# Fitting a nanobody to an ArsR family regulator

The binder covers several helices and an acidic loop on a DNA-binding transcriptional regulator of the ArsR family from Actinomycetes. It is a nanobody of 124 residues. All structures and binding outcomes described here are computed predictions, not measurements.

Target sequence: MDTAPRTTPGDVDLDHAVDVLRLLADRTRLAVLALLDGTEMSVTTLAETLDRPTPAISQHLAKLRAGHLVVTRREGTTVFYTQANEHVAALVTNVLQHTEHTLYPVPPHHR

Starting nanobody: DVQLVESGGGLVQPGGSLRLSCAASGFTSSIRDMGWFRQAPGKEREFIGAITPRYGLAYYAVSEKGRFTISRDNSKNTLYLQMNSLRPEDTAVYYCAASVERIRDPFRGGYDYWGQGTLVTVSS

Numbering runs sequentially along each chain rather than following an antibody scheme. At the start, the binder's CDR2 loop lies over target A34, L35 and D37 and the helix carrying T93 and L96. CDR3 follows target T39 to M41 and reaches T45 and E48. Each variant is built on and compared with the incumbent, the best design so far.

## The acidic loop and its neighbours

Q: How would binding shift if the binder took on R32→K + D33→V + P53→V?

A: It would probably not shift, so the starting design stays. Binder K32 and V33 settle against target G38, while V53 gives up proline's contact with target D37 and G38. Target D37 loses hydrogen bonds to the binder but gains a salt bridge with binder R54. These changes may cancel.

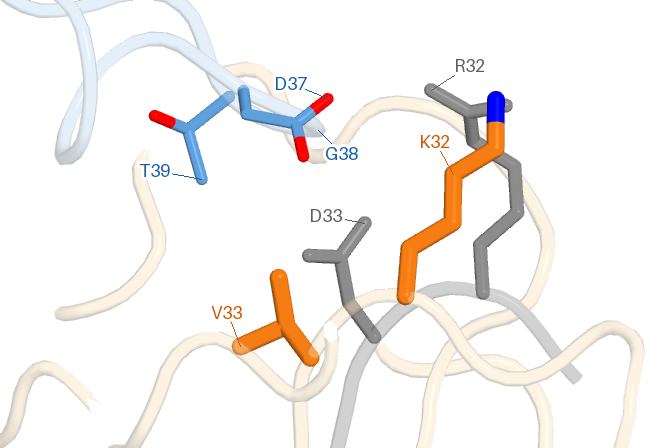
Binder swaps D33→V and R32→K, with old side chains in gray, new ones in orange, and target D37, G38 and T39 in blue. Throughout, dashed lines are the polar contacts of just the one model drawn; the text goes by what most predictions agree on, which may be fewer bonds.

Q: Would ordering T52→H + R104→W + D105→V + F107→N give me a better binder?

A: No, a worse one is predicted, and the incumbent stays. The variant cannot be placed reliably on the target. It removes side chains that hydrogen-bonded to target D37 and T45 and formed salt bridges with E40 and E75, but no single swap can be blamed.

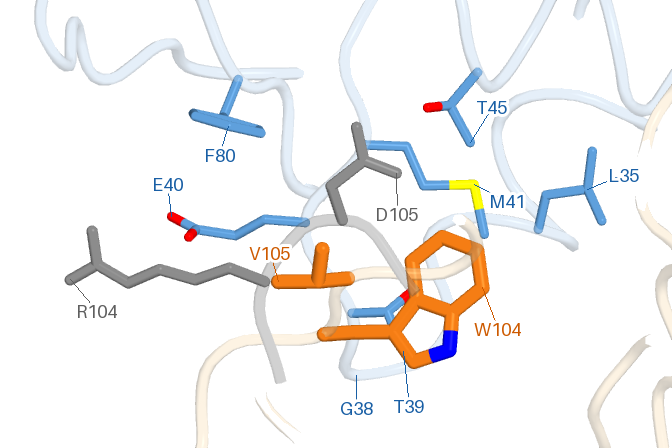
Binder R104→W and D105→V, laid onto the incumbent's pose near target E40, T45 and F80.

Q: Does T52→I improve complementarity at the interface?

A: Yes, predicted binding improves, and this becomes the incumbent. Threonine touched target L35 and hydrogen-bonded to D37, whereas isoleucine rests only on L35. The pose shifts, and binder R54 trades its backbone hydrogen bond to target D37 for a salt bridge, adding a hydrogen bond to target T93. A nonpolar neighbour plausibly suits the leucine, though the rearrangement may matter as much.

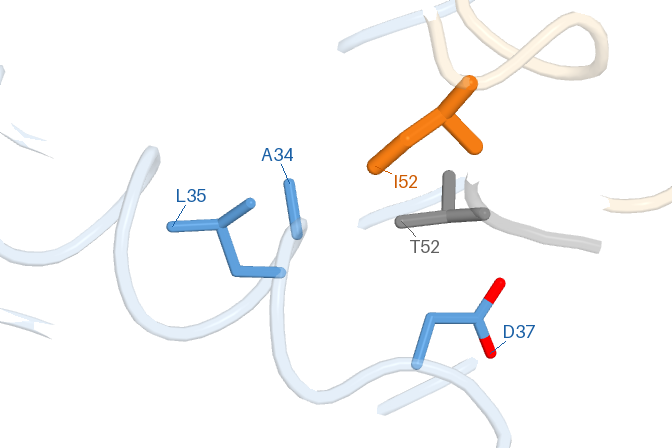
Binder T52→I beside target A34, L35 and D37.

## The helices beneath CDR2

Q: What would L57→I do to binding?

A: It would probably change little, so leucine stays. Binder L57 only grazes target A34, and its isomer only grazes A34 and L96. Moving the branch point apparently adds little packing. Binder R54 also loses its hydrogen bond to target T93.

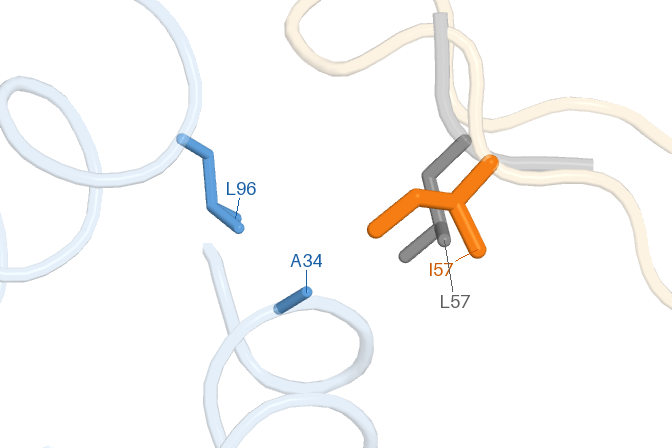
Binder L57→I beside target A34 and L96.

Q: Would I get a better binder by ordering L57→D + F107→N?

A: No, it is predicted to be worse and is dropped. With no dependable pose, the reason is an inference: aspartate would put a charge beside nonpolar target A34, and asparagine removes a ring that lay against target E48 and T49.

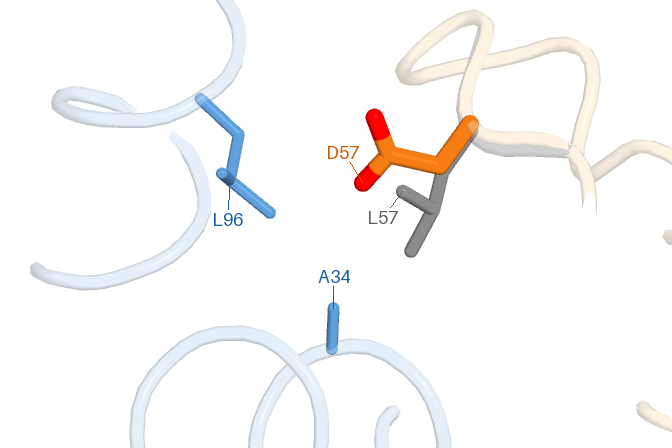
Binder L57→D, laid onto the incumbent's pose near target A34 and L96.

Q: Does G56→N + I103→V make the surfaces fit better?

A: Yes, modelled binding improves, and both swaps carry forward. Binder G56 had no lasting contact, whereas N56 reaches target E100. Binder V103 brushes target T39 and M41, as isoleucine did. The added reach is a plausible cause, but the swaps are not tested apart. The gain comes despite a lost salt bridge between binder R104 and target E75.

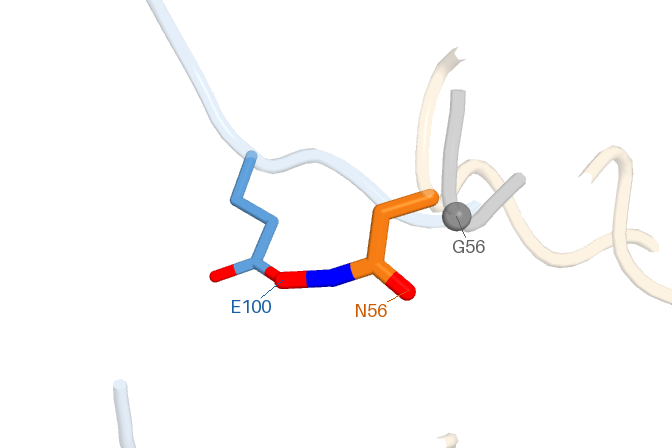
Binder G56→N beside target E100.

## Across the CDR2 and CDR3 footprints

Q: How would binding respond to R102→K + F107→Y?

A: It would likely stay about level, and neither swap is kept. Binder R102 hydrogen-bonded to the backbone of target A34 and D37. In a shifted pose, lysine bonds to target T82 instead and extends its packing to E40. Binder Y107 adds a hydrogen bond to target T49. This looks like an even exchange.

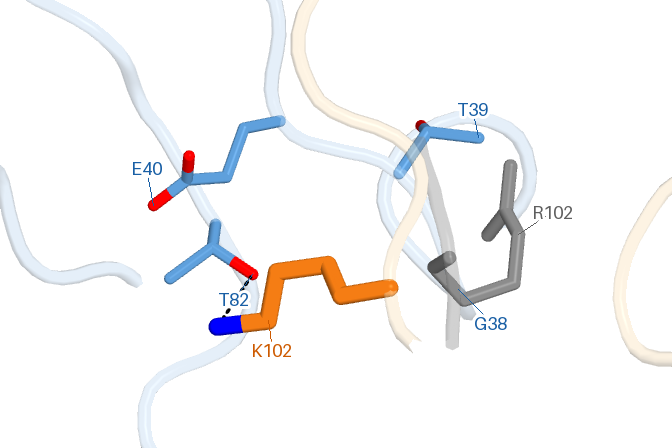
Binder R102→K near target G38, T39, E40 and T82, with the old binder laid onto the new pose.

Q: Would ordering R54→H + Y55→L + Y59→L + D105→G improve on what I have?

A: No, it is predicted to be far worse and is set aside. No trustworthy pose emerges. In the incumbent, binder R54 and Y55 both hold target D37 and T93, binder Y59 covers target L35 and T49, and binder D105 meets target T45. Shrinking them all together probably removes too much support.

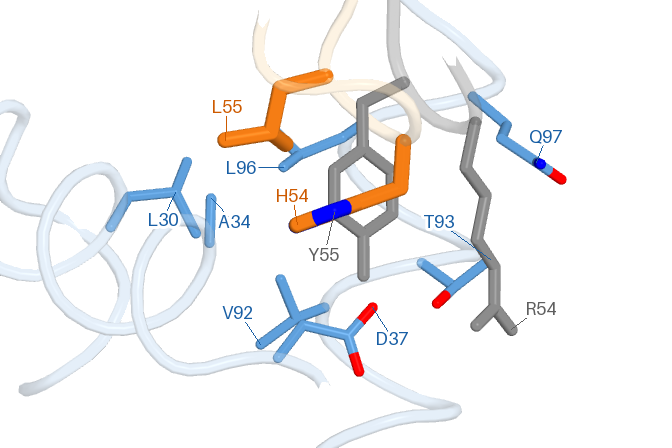
Binder Y55→L and R54→H, laid onto the incumbent's pose near target D37, T93, L96 and Q97.

Q: Does Y55→S + L57→F + F107→Y improve complementarity?

A: Yes, computed binding improves, giving a new incumbent with a shifted pose. Binder S55 loses tyrosine's hydrogen bonds but still touches target T93 and L96. Where leucine hardly made contact, binder F57 lies against target A31, A34, L35 and L96. Binder Y107 keeps the contact with target E48. A smaller residue at 55 may give the new ring room on this nonpolar patch, although neither swap is isolated.

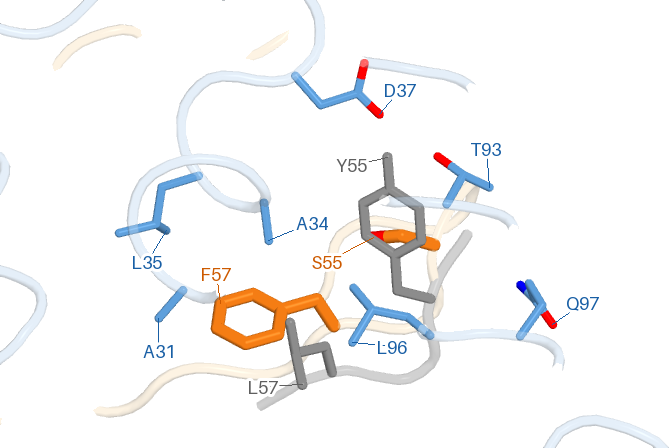
Binder Y55→S and L57→F among target A31, A34, L35, T93 and L96.

## The helix carrying target E48

Q: How would binding shift with Y107→S + R108→H?

A: It would probably hold steady, and the incumbent stays. Binder Y107 leaned on target E48, and binder R108 formed a salt bridge with it. Serine merely skims target T49, and histidine skims E48. The old contacts seem dispensable here, perhaps because water competes well for such charged groups.

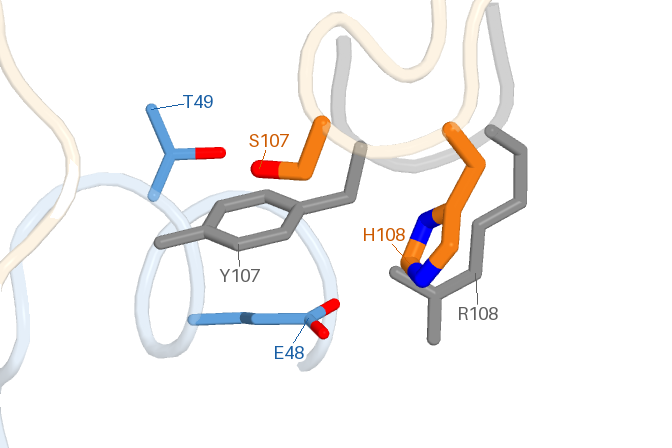
Binder Y107→S and R108→H beside target E48 and T49.

## Around target L35 and L96

Q: Would ordering I52→T + S55→F + V103→I + Y107→R give me a better binder?

A: No, a far worse one is predicted, so nothing is kept. Binder T52 regains its hydrogen bond to target D37, binder F55 also engages D37, and binder R107 meets target T45 and T49. But the pose shifts, parting binder N56 from target E100 and binder F57 from target A31. Gathering around D37 may draw CDR2 away from the helices.

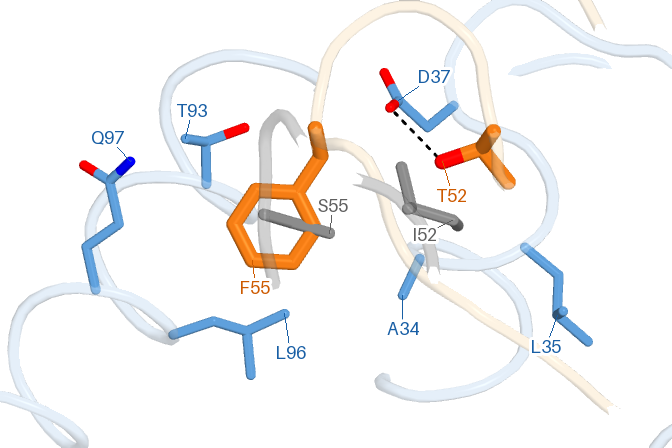
Binder S55→F and I52→T near target L35, D37, T93 and L96.

Q: Does S55→N + N56→R + R104→Q improve the fit to the target?

A: No, predicted binding is essentially unchanged, as is the incumbent. Binder N55 adds a hydrogen bond to the backbone of target A34, and binder R56 forms a salt bridge with target E100. Meanwhile, neutral Q104 on the binder gives up the salt bridge to target E40. Gains in CDR2 may offset losses in CDR3.

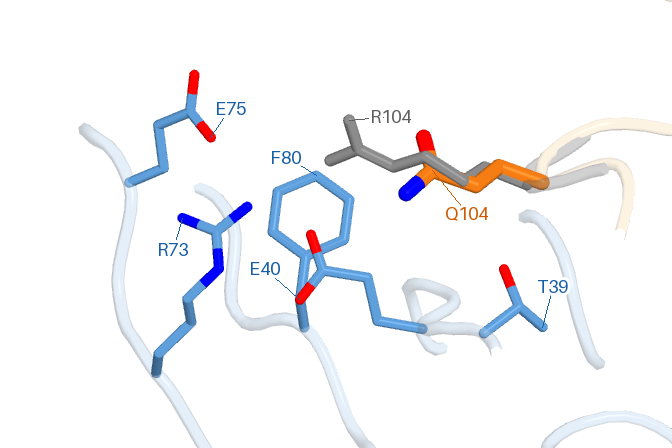
Binder R104→Q near target E40, R73 and E75.

Q: What would happen to binding with I52→L + F57→M?

A: It would likely weaken sharply, so the incumbent stays. Binder M57 leaves the nonpolar patch that phenylalanine covered and touches target T102. Binder L52 contacts target L35 and D37, while the shifted CDR2 loses contacts with target T93, Q97 and E100. Both swaps preserve hydrophobicity, which suggests that shape matters in at least one of these positions.

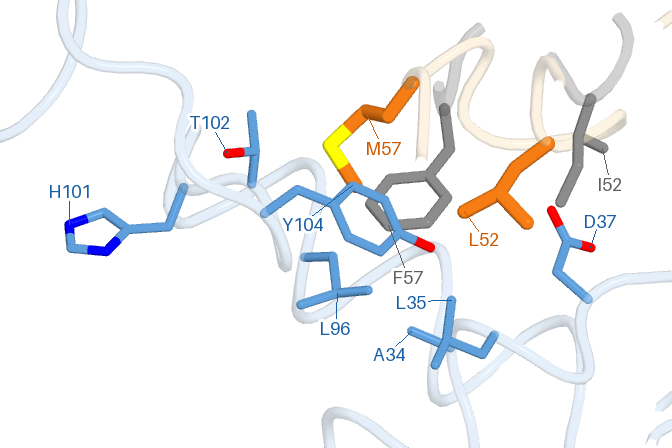
Binder F57→M and I52→L near target L35, D37, L96 and T102, with the old binder laid onto the new pose.

## The loop and strands beside CDR3

Q: Would I have a better binder if I ordered D33→N + P53→V + R102→K + R104→K?

A: Yes, a better one is predicted, and it becomes the incumbent. Binder N33 hydrogen-bonds to the backbone of target G38, where aspartate had no stable contact; an amide can donate such a bond and a carboxylate cannot. Binder K102 exchanges backbone partners for packing on target E40, the salt bridge from binder position 104 moves from target E40 to E75, and binder V53 stays off the target.

As the pose shifts, binder R54 gains a salt bridge with target E86, while binder N56 leaves target E100 and binder F57 leaves target A31 and L96. P53→V and R102→K appeared earlier in level variants, so the benefit may depend on the other swaps or on the combination.

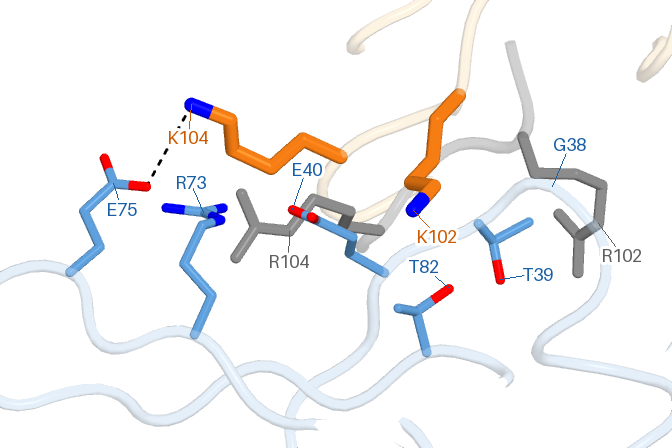
Binder R102→K and R104→K near target T39, E40, R73 and E75, with the old binder laid onto the new pose.

Q: Does K104→Y + D105→W + Y107→G improve complementarity?

A: No, modelled binding worsens greatly, and the variant is dropped. The nanobody takes a different pose, with its Y104 against target A31 and L50 and its W105 on the surface CDR2 had occupied. The old links from these positions to target E75, E40 and F80 disappear, and binder G107 holds no steady contact. The large rings find new partners but apparently cannot replace the earlier arrangement.

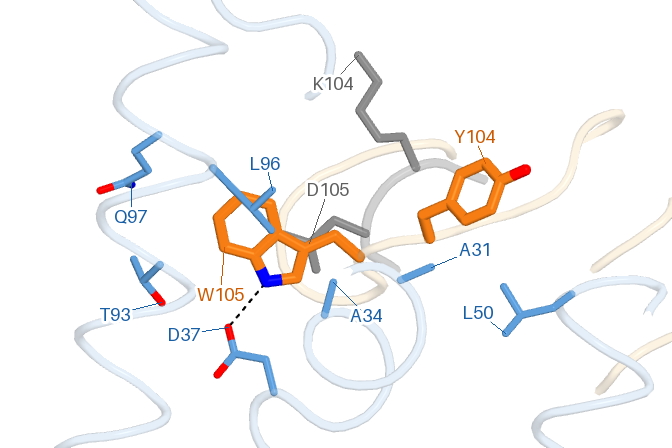
Binder D105→W and K104→Y near target A31, D37, L50 and L96, with the old binder laid onto the new pose.

## The charges around target D37

Q: How would binding shift if the binder took on I52→R + R54→H + F57→H + Y107→H?

A: It would likely weaken a great deal, and the incumbent stays. Binder R52 hydrogen-bonds to the target backbone, and binder H107 to target E48. However, binder H54 offers only a hydrogen bond to target D37 in place of salt bridges to D37 and E86, and binder H57 loses target A34 and L35. Being polar and mostly neutral, histidine probably replaces neither arginine's charge nor phenylalanine's nonpolar face.

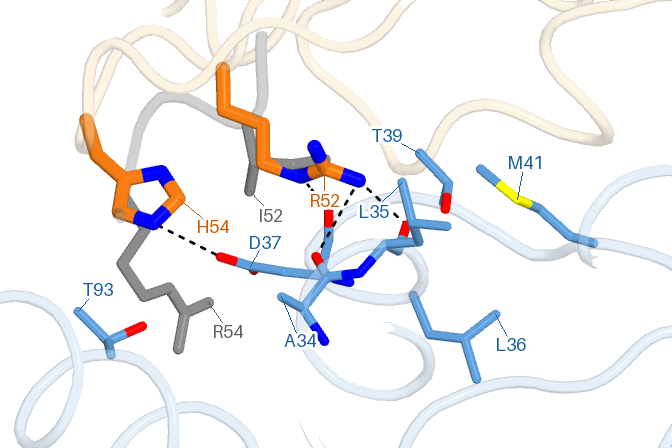
Binder I52→R and R54→H near target A34, L35, D37 and T93.

## What this surface asks of a binder

The best design carries D33→N + T52→I + P53→V + Y55→S + G56→N + L57→F + R102→K + I103→V + R104→K + F107→Y. It is predicted to bind far better than the start, with a confidently modelled interface.

Its sequence: DVQLVESGGGLVQPGGSLRLSCAASGFTSSIRNMGWFRQAPGKEREFIGAIIVRSNFAYYAVSEKGRFTISRDNSKNTLYLQMNSLRPEDTAVYYCAASVEKVKDPYRGGYDYWGQGTLVTVSS

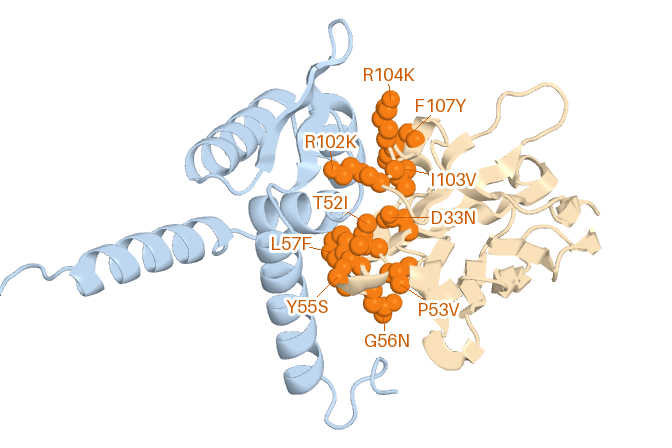
The whole final complex, with the target in pale blue, the binder in pale orange and side chains that differ from the start as orange spheres.

In CDR2, the predictions favor isoleucine at 52, the only improvement traced to a single swap. They also favor a long, positive side chain at 54 for target D37 and E86, and phenylalanine at 57 for target A34 and L35, alongside a small polar residue at 55. Binder Y59 extends the aromatic cover over target L35, M41 and T49.

In CDR3, the favored arrangement has binder V103 and D105 pairing backbone to backbone with the target loop at G38 and E40, binder K102 lying along that loop, and binder K104 facing target E75. From CDR1, N33 adds a hydrogen bond to the same loop. There is some latitude, since variants with glutamine at binder position 104, or serine at 107 and histidine at 108, come out level.

The predictions disfavor variants that put histidine at binder position 54, polar residues or methionine at 57, bulky aromatics at 104, or valine, glycine or tryptophan at 105. Each of these comes with other swaps, so none is a proven cause. Extra contacts with target D37 are not enough for a predicted gain when CDR2 loses its hold on the neighbouring helices.